# Fitting a minibinder to an HNH endonuclease

The surface covered on this HNH endonuclease runs from a cysteine-bearing loop, past short strands, to helices rich in leucine and edged with acidic side chains. A helical minibinder of 63 residues lies across it. All structures and binding effects here come from computation, not from experiment.

Target sequence: MPDVKHCNMCQLDLPFEDFNKWVNGKFGLKPYCRNCTRKRGELEHWGATYEELVEEFGNTCNICGNGEKVVGSKGKTHRLCIDHDHAHCLRGCSECIRGLLCRSCNYQLGVLENRPNWMEKALEYLGASDFGLGES

Starting binder sequence: SIKEALKLLKSERDRVIIYYLLSKPSPEEDQEEAIEIFRSAVENGKSFAEILRALIEFVKSKQ

Binder helix 1 meets the loop around target Ile63, helix 2 stretches from there toward target Leu109, and helix 4 lies by target Met119 and Leu123. Each round makes replacements in the reference, the best binder so far, and is judged against it. Replacements always refer to binder residues.

## Helix 2 and its neighbors

Round 1. What happens with Glu12Arg + Tyr20Asp, both in helix 2?

Result: The variant is predicted to bind worse, and cannot be placed reliably. In the reference, Glu12 hydrogen-bonds to target Gln108, while Tyr20 covers target Leu109, Leu112 and Met119. Reversing the first residue's charge or putting an acid against that greasy patch could each be costly.

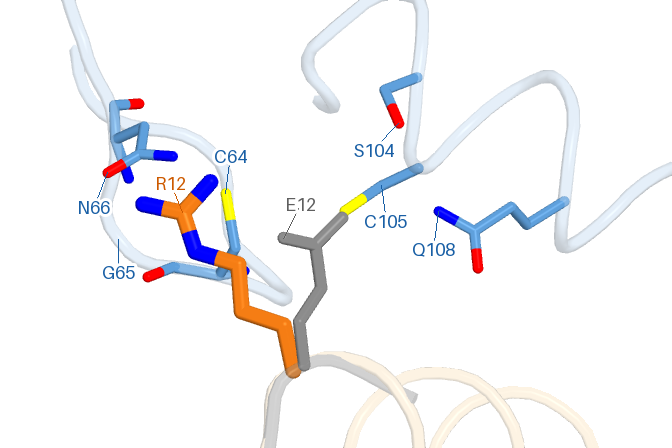
Glu12Arg overlaid on the earlier pose near target Cys64, Cys105 and Gln108, with the old side chain gray, the new orange and the target blue. These views use one predicted model apiece and draw its polar contacts as dashes; the text counts only contacts that most of the models share.

Round 2. How does Glu12Ala + Arg53Lys fare?

Result: It underperforms in silico, with no dependable pose. Alanine cannot make Glu12's hydrogen bond and offers less surface to target Cys64 and Cys105. Arg53, in helix 4, only grazes the target, so position 12 is the likelier cause.

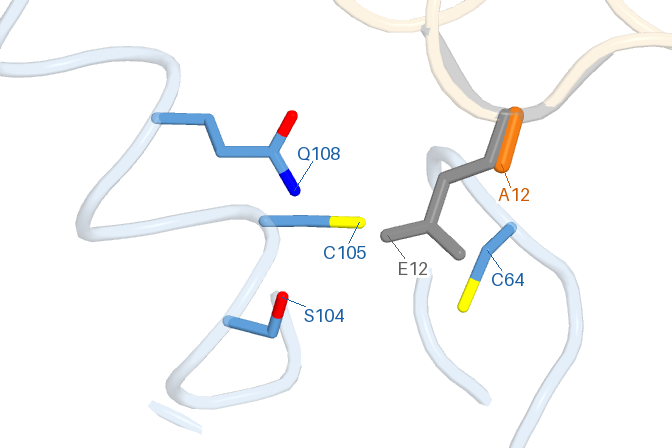
Glu12Ala overlaid on the earlier pose near target Cys64, Cys105 and Gln108.

Round 3. What about Tyr19Lys + Leu52Lys?

Result: The pair is predicted to be harmful, and the pose is uncertain. Tyr19 nestles against target Ile63, Leu101 and Leu109 and hydrogen-bonds to target Asp83; Leu52 touches target Leu123. Both lysines would bring charge into nonpolar surroundings.

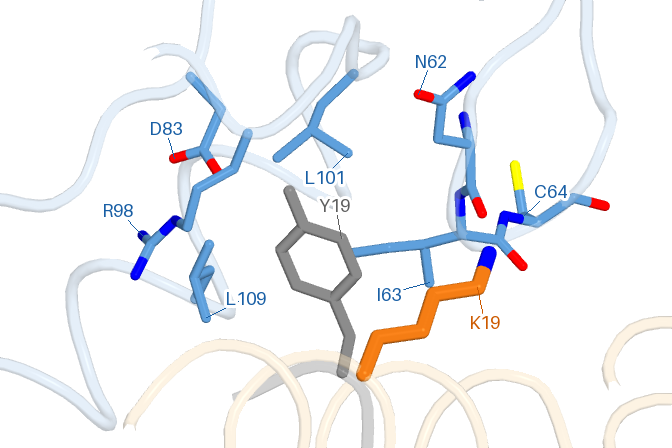
Tyr19Lys overlaid on the earlier pose near target Ile63, Asp83, Leu101 and Leu109.

Round 4. What does Lys10Leu + Arg15Lys do?

Result: It is expected to reduce affinity, and no reliable pose emerges. Lys10 sits in a loop without lasting target contact, but Arg15 hydrogen-bonds to the backbone of target Ile63. Lysine keeps the charge yet may lack the necessary reach and geometry.

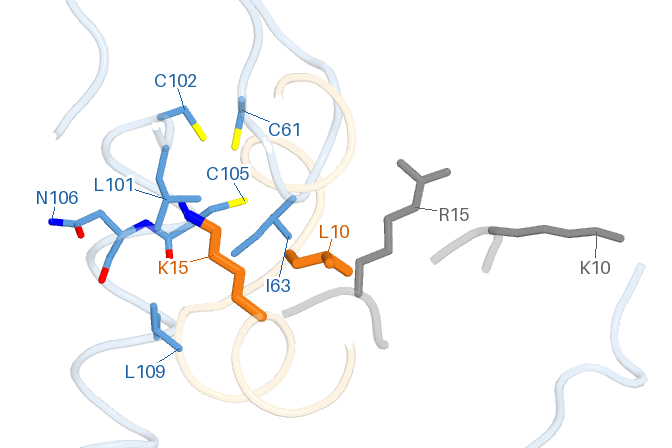
Arg15Lys + Lys10Leu overlaid on the earlier pose near target Ile63 and Cys105.

## Helices 1 and 4

Round 5. Does Lys3Arg + Arg53Lys change anything?

Result: The pair is predicted to be harmless, and the reference stays. Arg3 keeps the hydrogen bond to the backbone of target Phe57 but loses the one to target Thr60, and Lys53 makes no lasting contact. Tolerance of Arg53Lys here points to Glu12Ala as the problem in round 2.

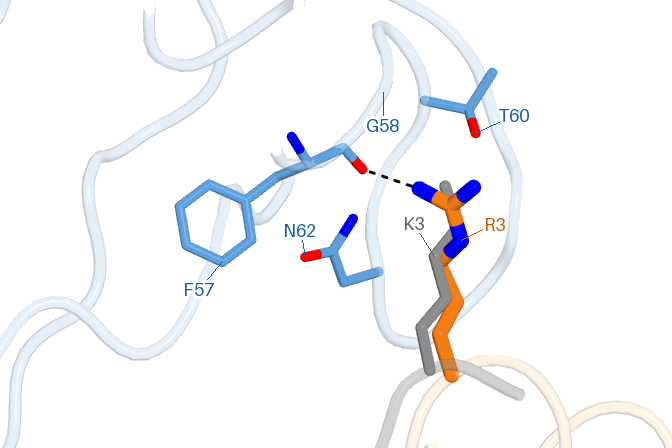
Lys3Arg beside target Phe57, Thr60 and Asn62.

Round 6. How does Asp14His + Lys60Leu compare?

Result: It is predicted to bind far better and becomes the reference. Lys60 formed a salt bridge with target Glu120; Leu60 instead rests against that residue and target Met119. The binder shifts, bringing Leu52 to target Leu126, Ile56 to target Trp118 and Glu57 to target Leu123, while helix 2 gives up some contacts.

Neither residue at position 14 holds the target. Better nonpolar packing along helix 4 is therefore a plausible explanation, though the replacements are not tested separately.

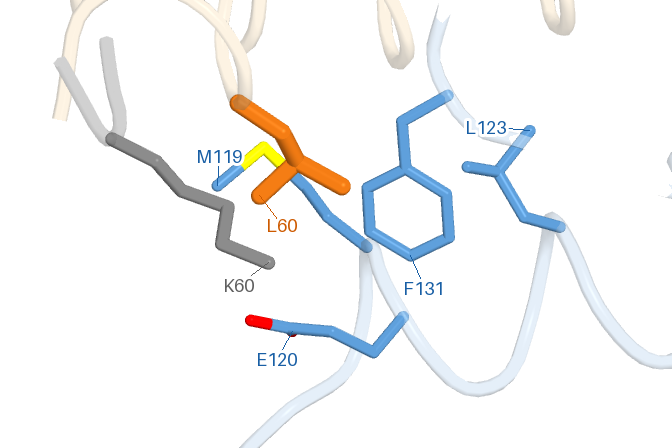
Lys60Leu beside target Met119, Glu120 and Leu123.

Round 7. What follows from Arg53Phe + Ile56Thr?

Result: This is a poorer predicted binder. Phe53 keeps Arg53's contacts with target Leu123 and Leu126 and adds target Gly127 and Phe131, but the smaller, more polar Thr56 loses target Trp118. Lys3 also loses its backbone hydrogen bond. Extra aromatic contact apparently does not compensate.

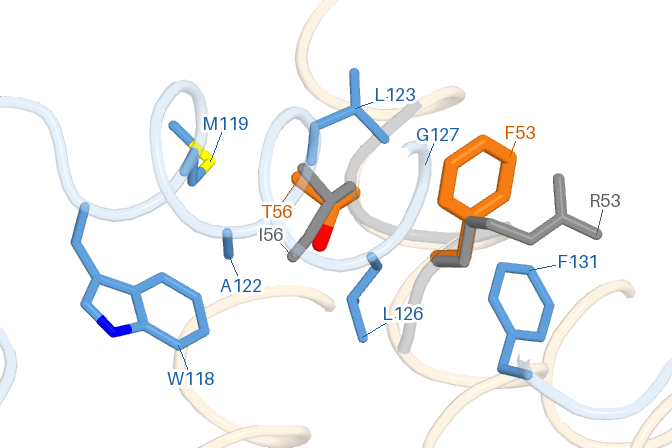
Arg53Phe + Ile56Thr near target Trp118, Leu123, Leu126 and Phe131.

Round 8. And Arg53Asn + Ile56Arg?

Result: The variant is predicted to bind far worse, with no trustworthy pose. Arginine would put a charge where Ile56 fits among target Trp118, Met119 and Leu123, and asparagine may be too short to cover target Leu126.

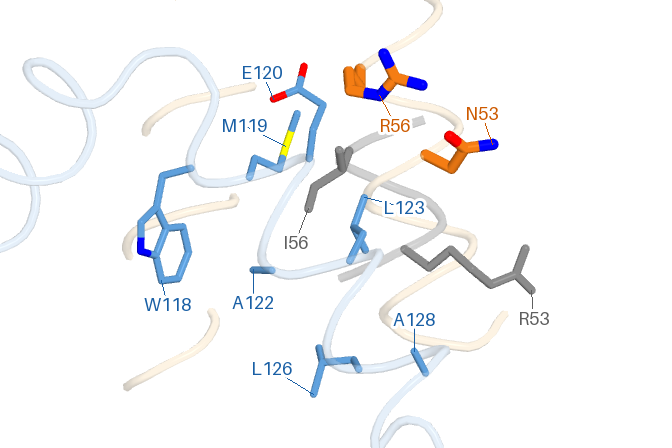
Ile56Arg + Arg53Asn near target Trp118, Met119, Leu123 and Leu126.

## Across helices 2 and 4

Round 9. What is the effect of Glu12His + Leu60Tyr?

Result: It is expected to reduce affinity sharply, leaving the placement uncertain. Histidine may not reproduce Glu12's hydrogen bond to target Gln108, and tyrosine may be too bulky for Leu60's place beside target Met119.

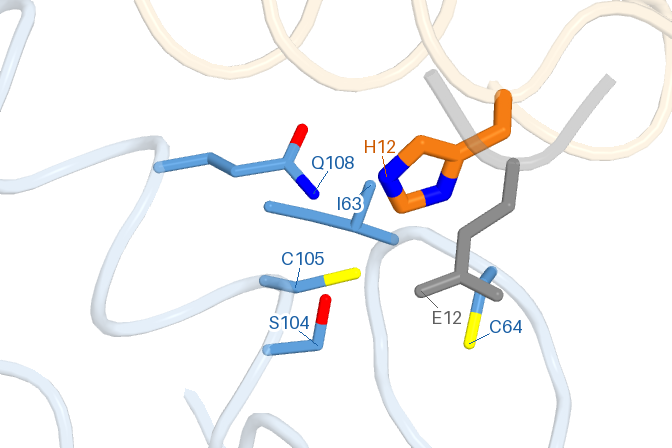
Glu12His near target Cys64, Cys105 and Gln108.

Round 10. How does Ser23Lys + Lys24Leu do, late in helix 2?

Result: It underperforms in silico. Both original residues only skim the target, whereas Lys23 hydrogen-bonds to the backbone of target Arg98 and Leu24 lies against target Met119. Lys3 loses its bond to target Phe57, but the contacts do not clearly explain the decline.

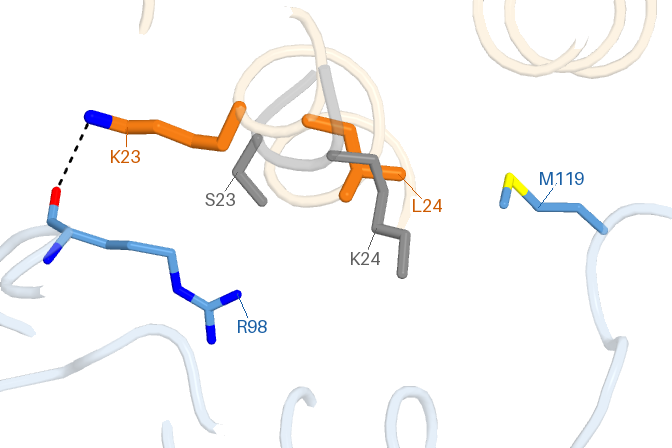
Ser23Lys + Lys24Leu beside target Arg98 and Met119.

Round 11. What comes of Glu12Lys + Leu52Lys?

Result: The pair is predicted to be very harmful, and the pose is unresolved. Lys12 cannot accept a hydrogen bond as glutamate can, and Lys52 would replace a nonpolar contact with target Leu126. Either could be responsible.

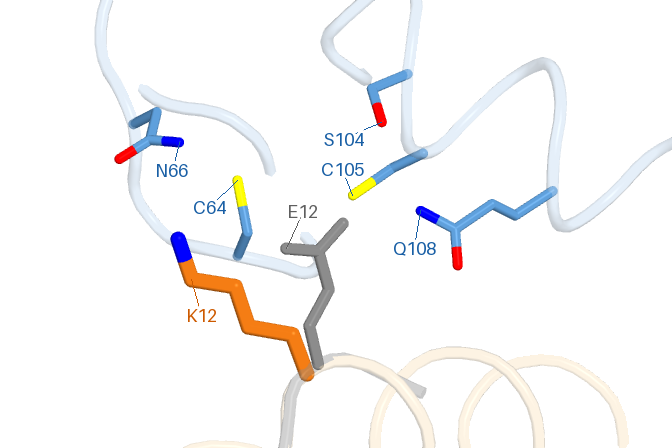
Glu12Lys overlaid on the earlier pose near target Cys64, Cys105 and Gln108.

Round 12. What does Ile56Trp + Glu57Trp bring to helix 4?

Result: This is a much poorer predicted binder. Trp56 only brushes target Glu120 and Leu123, and Trp57 loses Glu57's contact with the latter. Binder Val59 and Leu60 also leave target Met119, suggesting that the large rings hold the helix away.

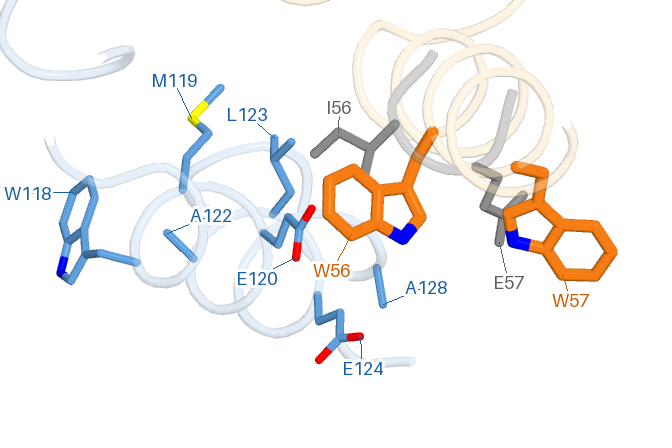
Ile56Trp + Glu57Trp near target Trp118, Met119, Glu120 and Leu123.

Round 13. What about Leu60His + Gln63Gly, at the binder's C-terminus?

Result: The variant is predicted to bind far worse and cannot be positioned with confidence. Binder Gln63 hardly meets the target, so the likelier cost is a polar ring replacing Leu60 against target Met119. Glycine could also loosen the helix end.

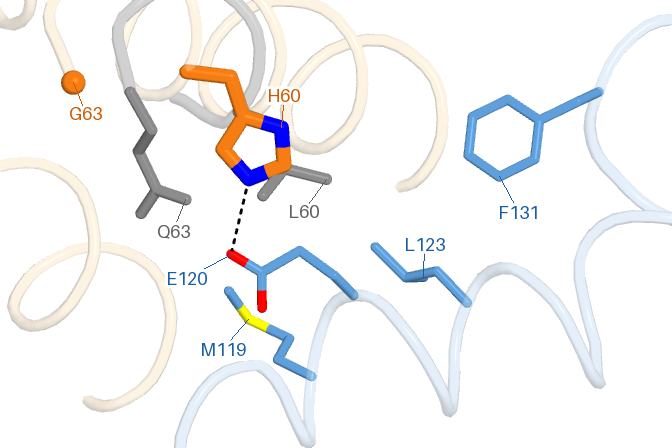
Leu60His + Gln63Gly near target Met119 and Glu120.

Round 14. How does Glu12Lys + Glu57Phe fare?

Result: It underperforms badly in silico, without a settled pose. Phenylalanine removes an acid near target Glu135 and could suit target Leu123, but any benefit is hidden. Every variant replacing Glu12 has fared worse, which implicates that position, although each carries another replacement.

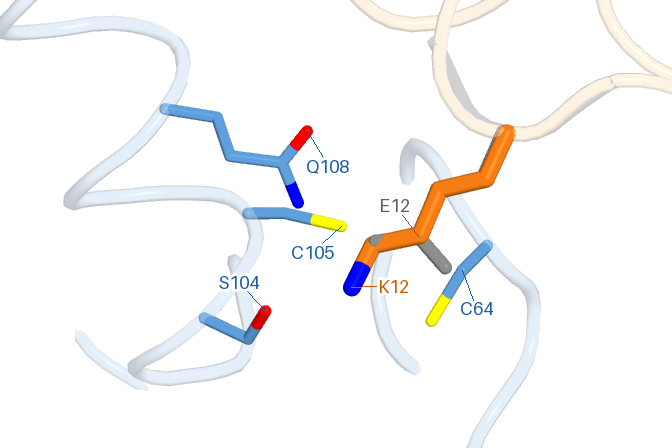
Glu12Lys overlaid on the earlier pose beside target Cys64, Ser104, Cys105 and Gln108.

Round 15. What happens with Ile56Leu + Phe58Ser?

Result: A large drop in affinity is expected, and the pose is unreliable. Leucine branches differently from isoleucine and may fit target Trp118, Met119 and Leu123 less well. Phe58 has no lasting target contact, but might support the binder's own fold.

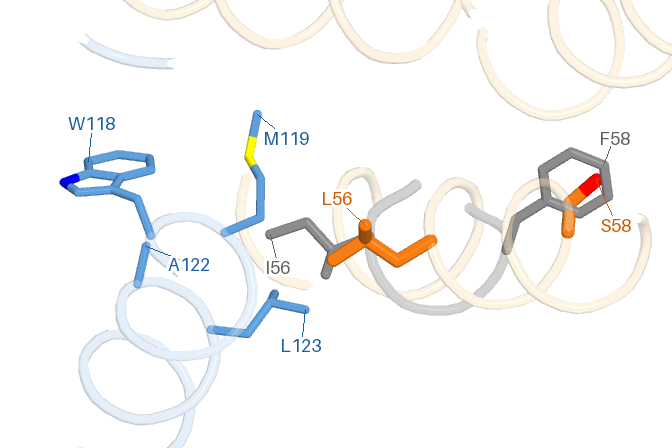
Ile56Leu + Phe58Ser near target Trp118, Met119 and Leu123.

## Along helices 1 and 2

Round 16. What does Val16Asn + Leu21Gln do?

Result: It is predicted to bind worse, in a different pose. Val16 sat among target Ile63, Gln108 and Leu109, and Leu21 against target Met119. Asn16 merely grazes target Glu95 and Gln21 finds no stable partner, consistent with polar amides suiting these largely nonpolar sites poorly.

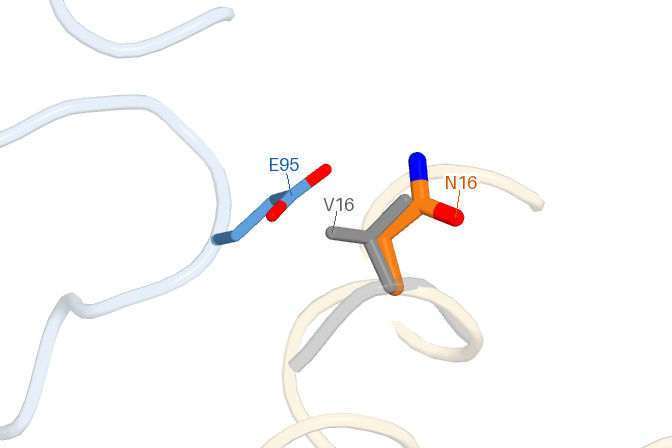
Val16Asn near target Glu95, with the old binder overlaid on the new pose.

Round 17. How does Leu6Phe + Arg15Ile compare?

Result: The pair is predicted to be very harmful. Both original residues touch target Ile63, and neither replacement does so steadily. Isoleucine cannot make Arg15's side-chain hydrogen bond, and Lys3 loses its hold too. New contacts along helix 2 seem unable to offset releasing the target loop.

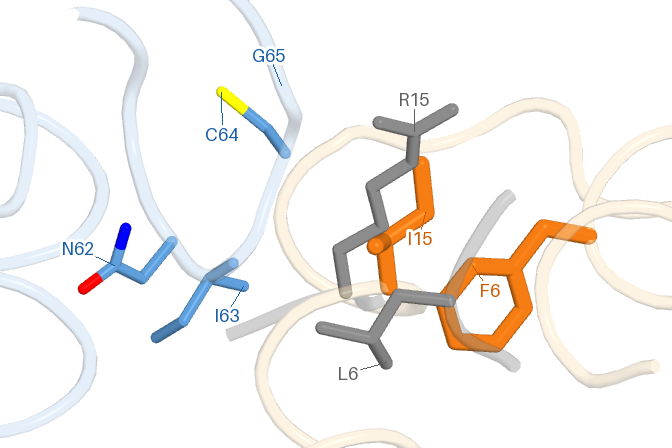
Arg15Ile + Leu6Phe near target Asn62, Ile63 and Cys64.

Round 18. What is the effect of Ser23Thr + Lys24Arg?

Result: It is expected to enhance affinity and becomes the reference. Where the old residues made only glancing contact, Thr23 rests against target Arg98, and Arg24 lies along target Met119 and forms a salt bridge with target Glu113.

These gains seem to outweigh Arg24's proximity to the positive target Arg98 and some losses elsewhere, including Glu12's bond to target Gln108. Either replacement, or both, may deserve the credit.

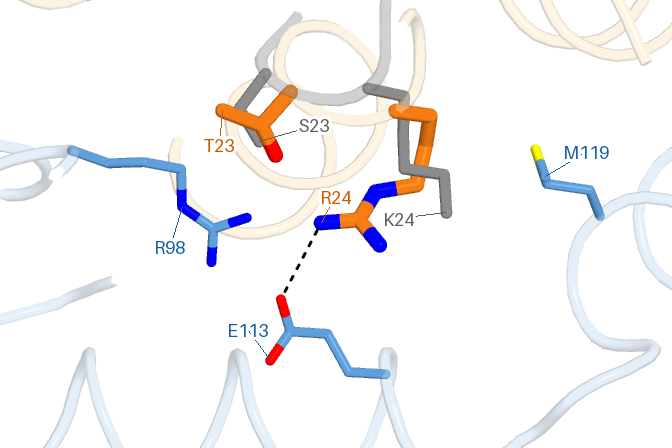
Lys24Arg + Ser23Thr beside target Arg98, Glu113 and Met119.

## The start of helix 4

Round 19. What follows from Leu52Tyr + Arg53Glu?

Result: The variant is predicted to bind far worse, with no credible pose. In this reference, Arg53 forms a salt bridge with target Asp130 and hydrogen-bonds to the backbone of target Leu126. Glutamate would face a like charge, while tyrosine may crowd Leu52's spot against target Leu126.

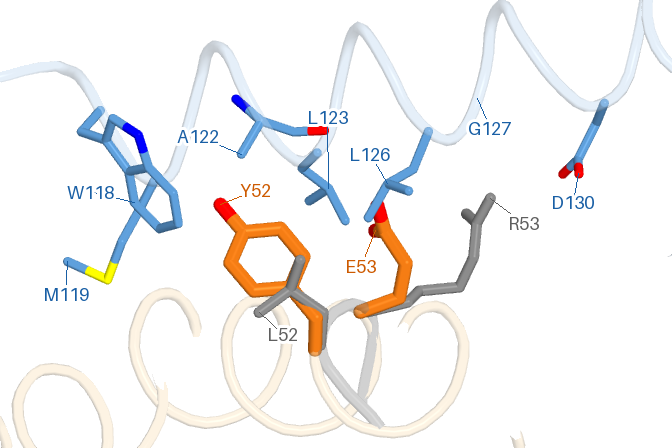
Arg53Glu + Leu52Tyr overlaid on the earlier pose near target Leu123, Leu126 and Asp130.

## The whole interface

The best design comes from round 18 and carries Asp14His + Ser23Thr + Lys24Arg + Lys60Leu. It is predicted to bind far better than the starting binder, with a confidently modelled interface.

Final binder sequence: SIKEALKLLKSERHRVIIYYLLTRPSPEEDQEEAIEIFRSAVENGKSFAEILRALIEFVLSKQ

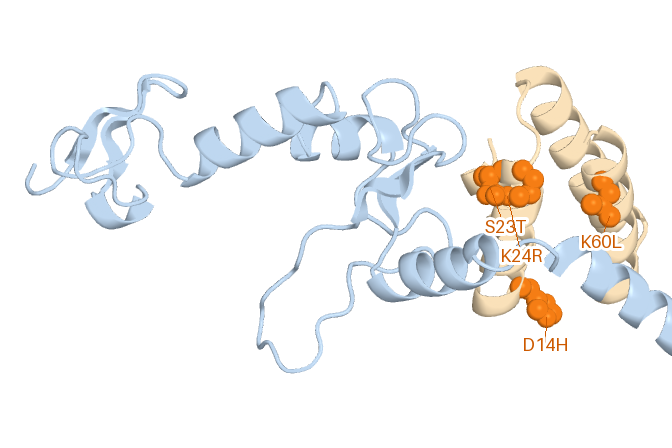
The final complex, with the target pale blue, the binder pale orange and side chains that differ from the start as orange spheres.

Because replacements come in pairs, lessons about single positions remain inferences. At the target's Ile63 loop, the predictions favor binder Leu6 for packing, Arg15 for backbone hydrogen bonds, and Glu12, which now bonds to target Asn66. Binder position 3 accepts lysine or arginine.

Along helix 2, they favor nonpolar Val16 and Leu21, with Tyr19 and Tyr20 covering target Leu101, Leu109 and Leu112. At its end, Thr23 meets target Arg98 and Arg24 pairs with target Glu113.

On helix 4, they favor the medium-sized aliphatic side chains of Leu52, Ile56 and Leu60 against target Met119, Leu123 and Leu126, with Arg53 reaching target Asp130. They argue against charges or polar groups in the nonpolar patches, bulky rings at binder positions 52, 56 and 60, and giving up Glu12 or Arg15.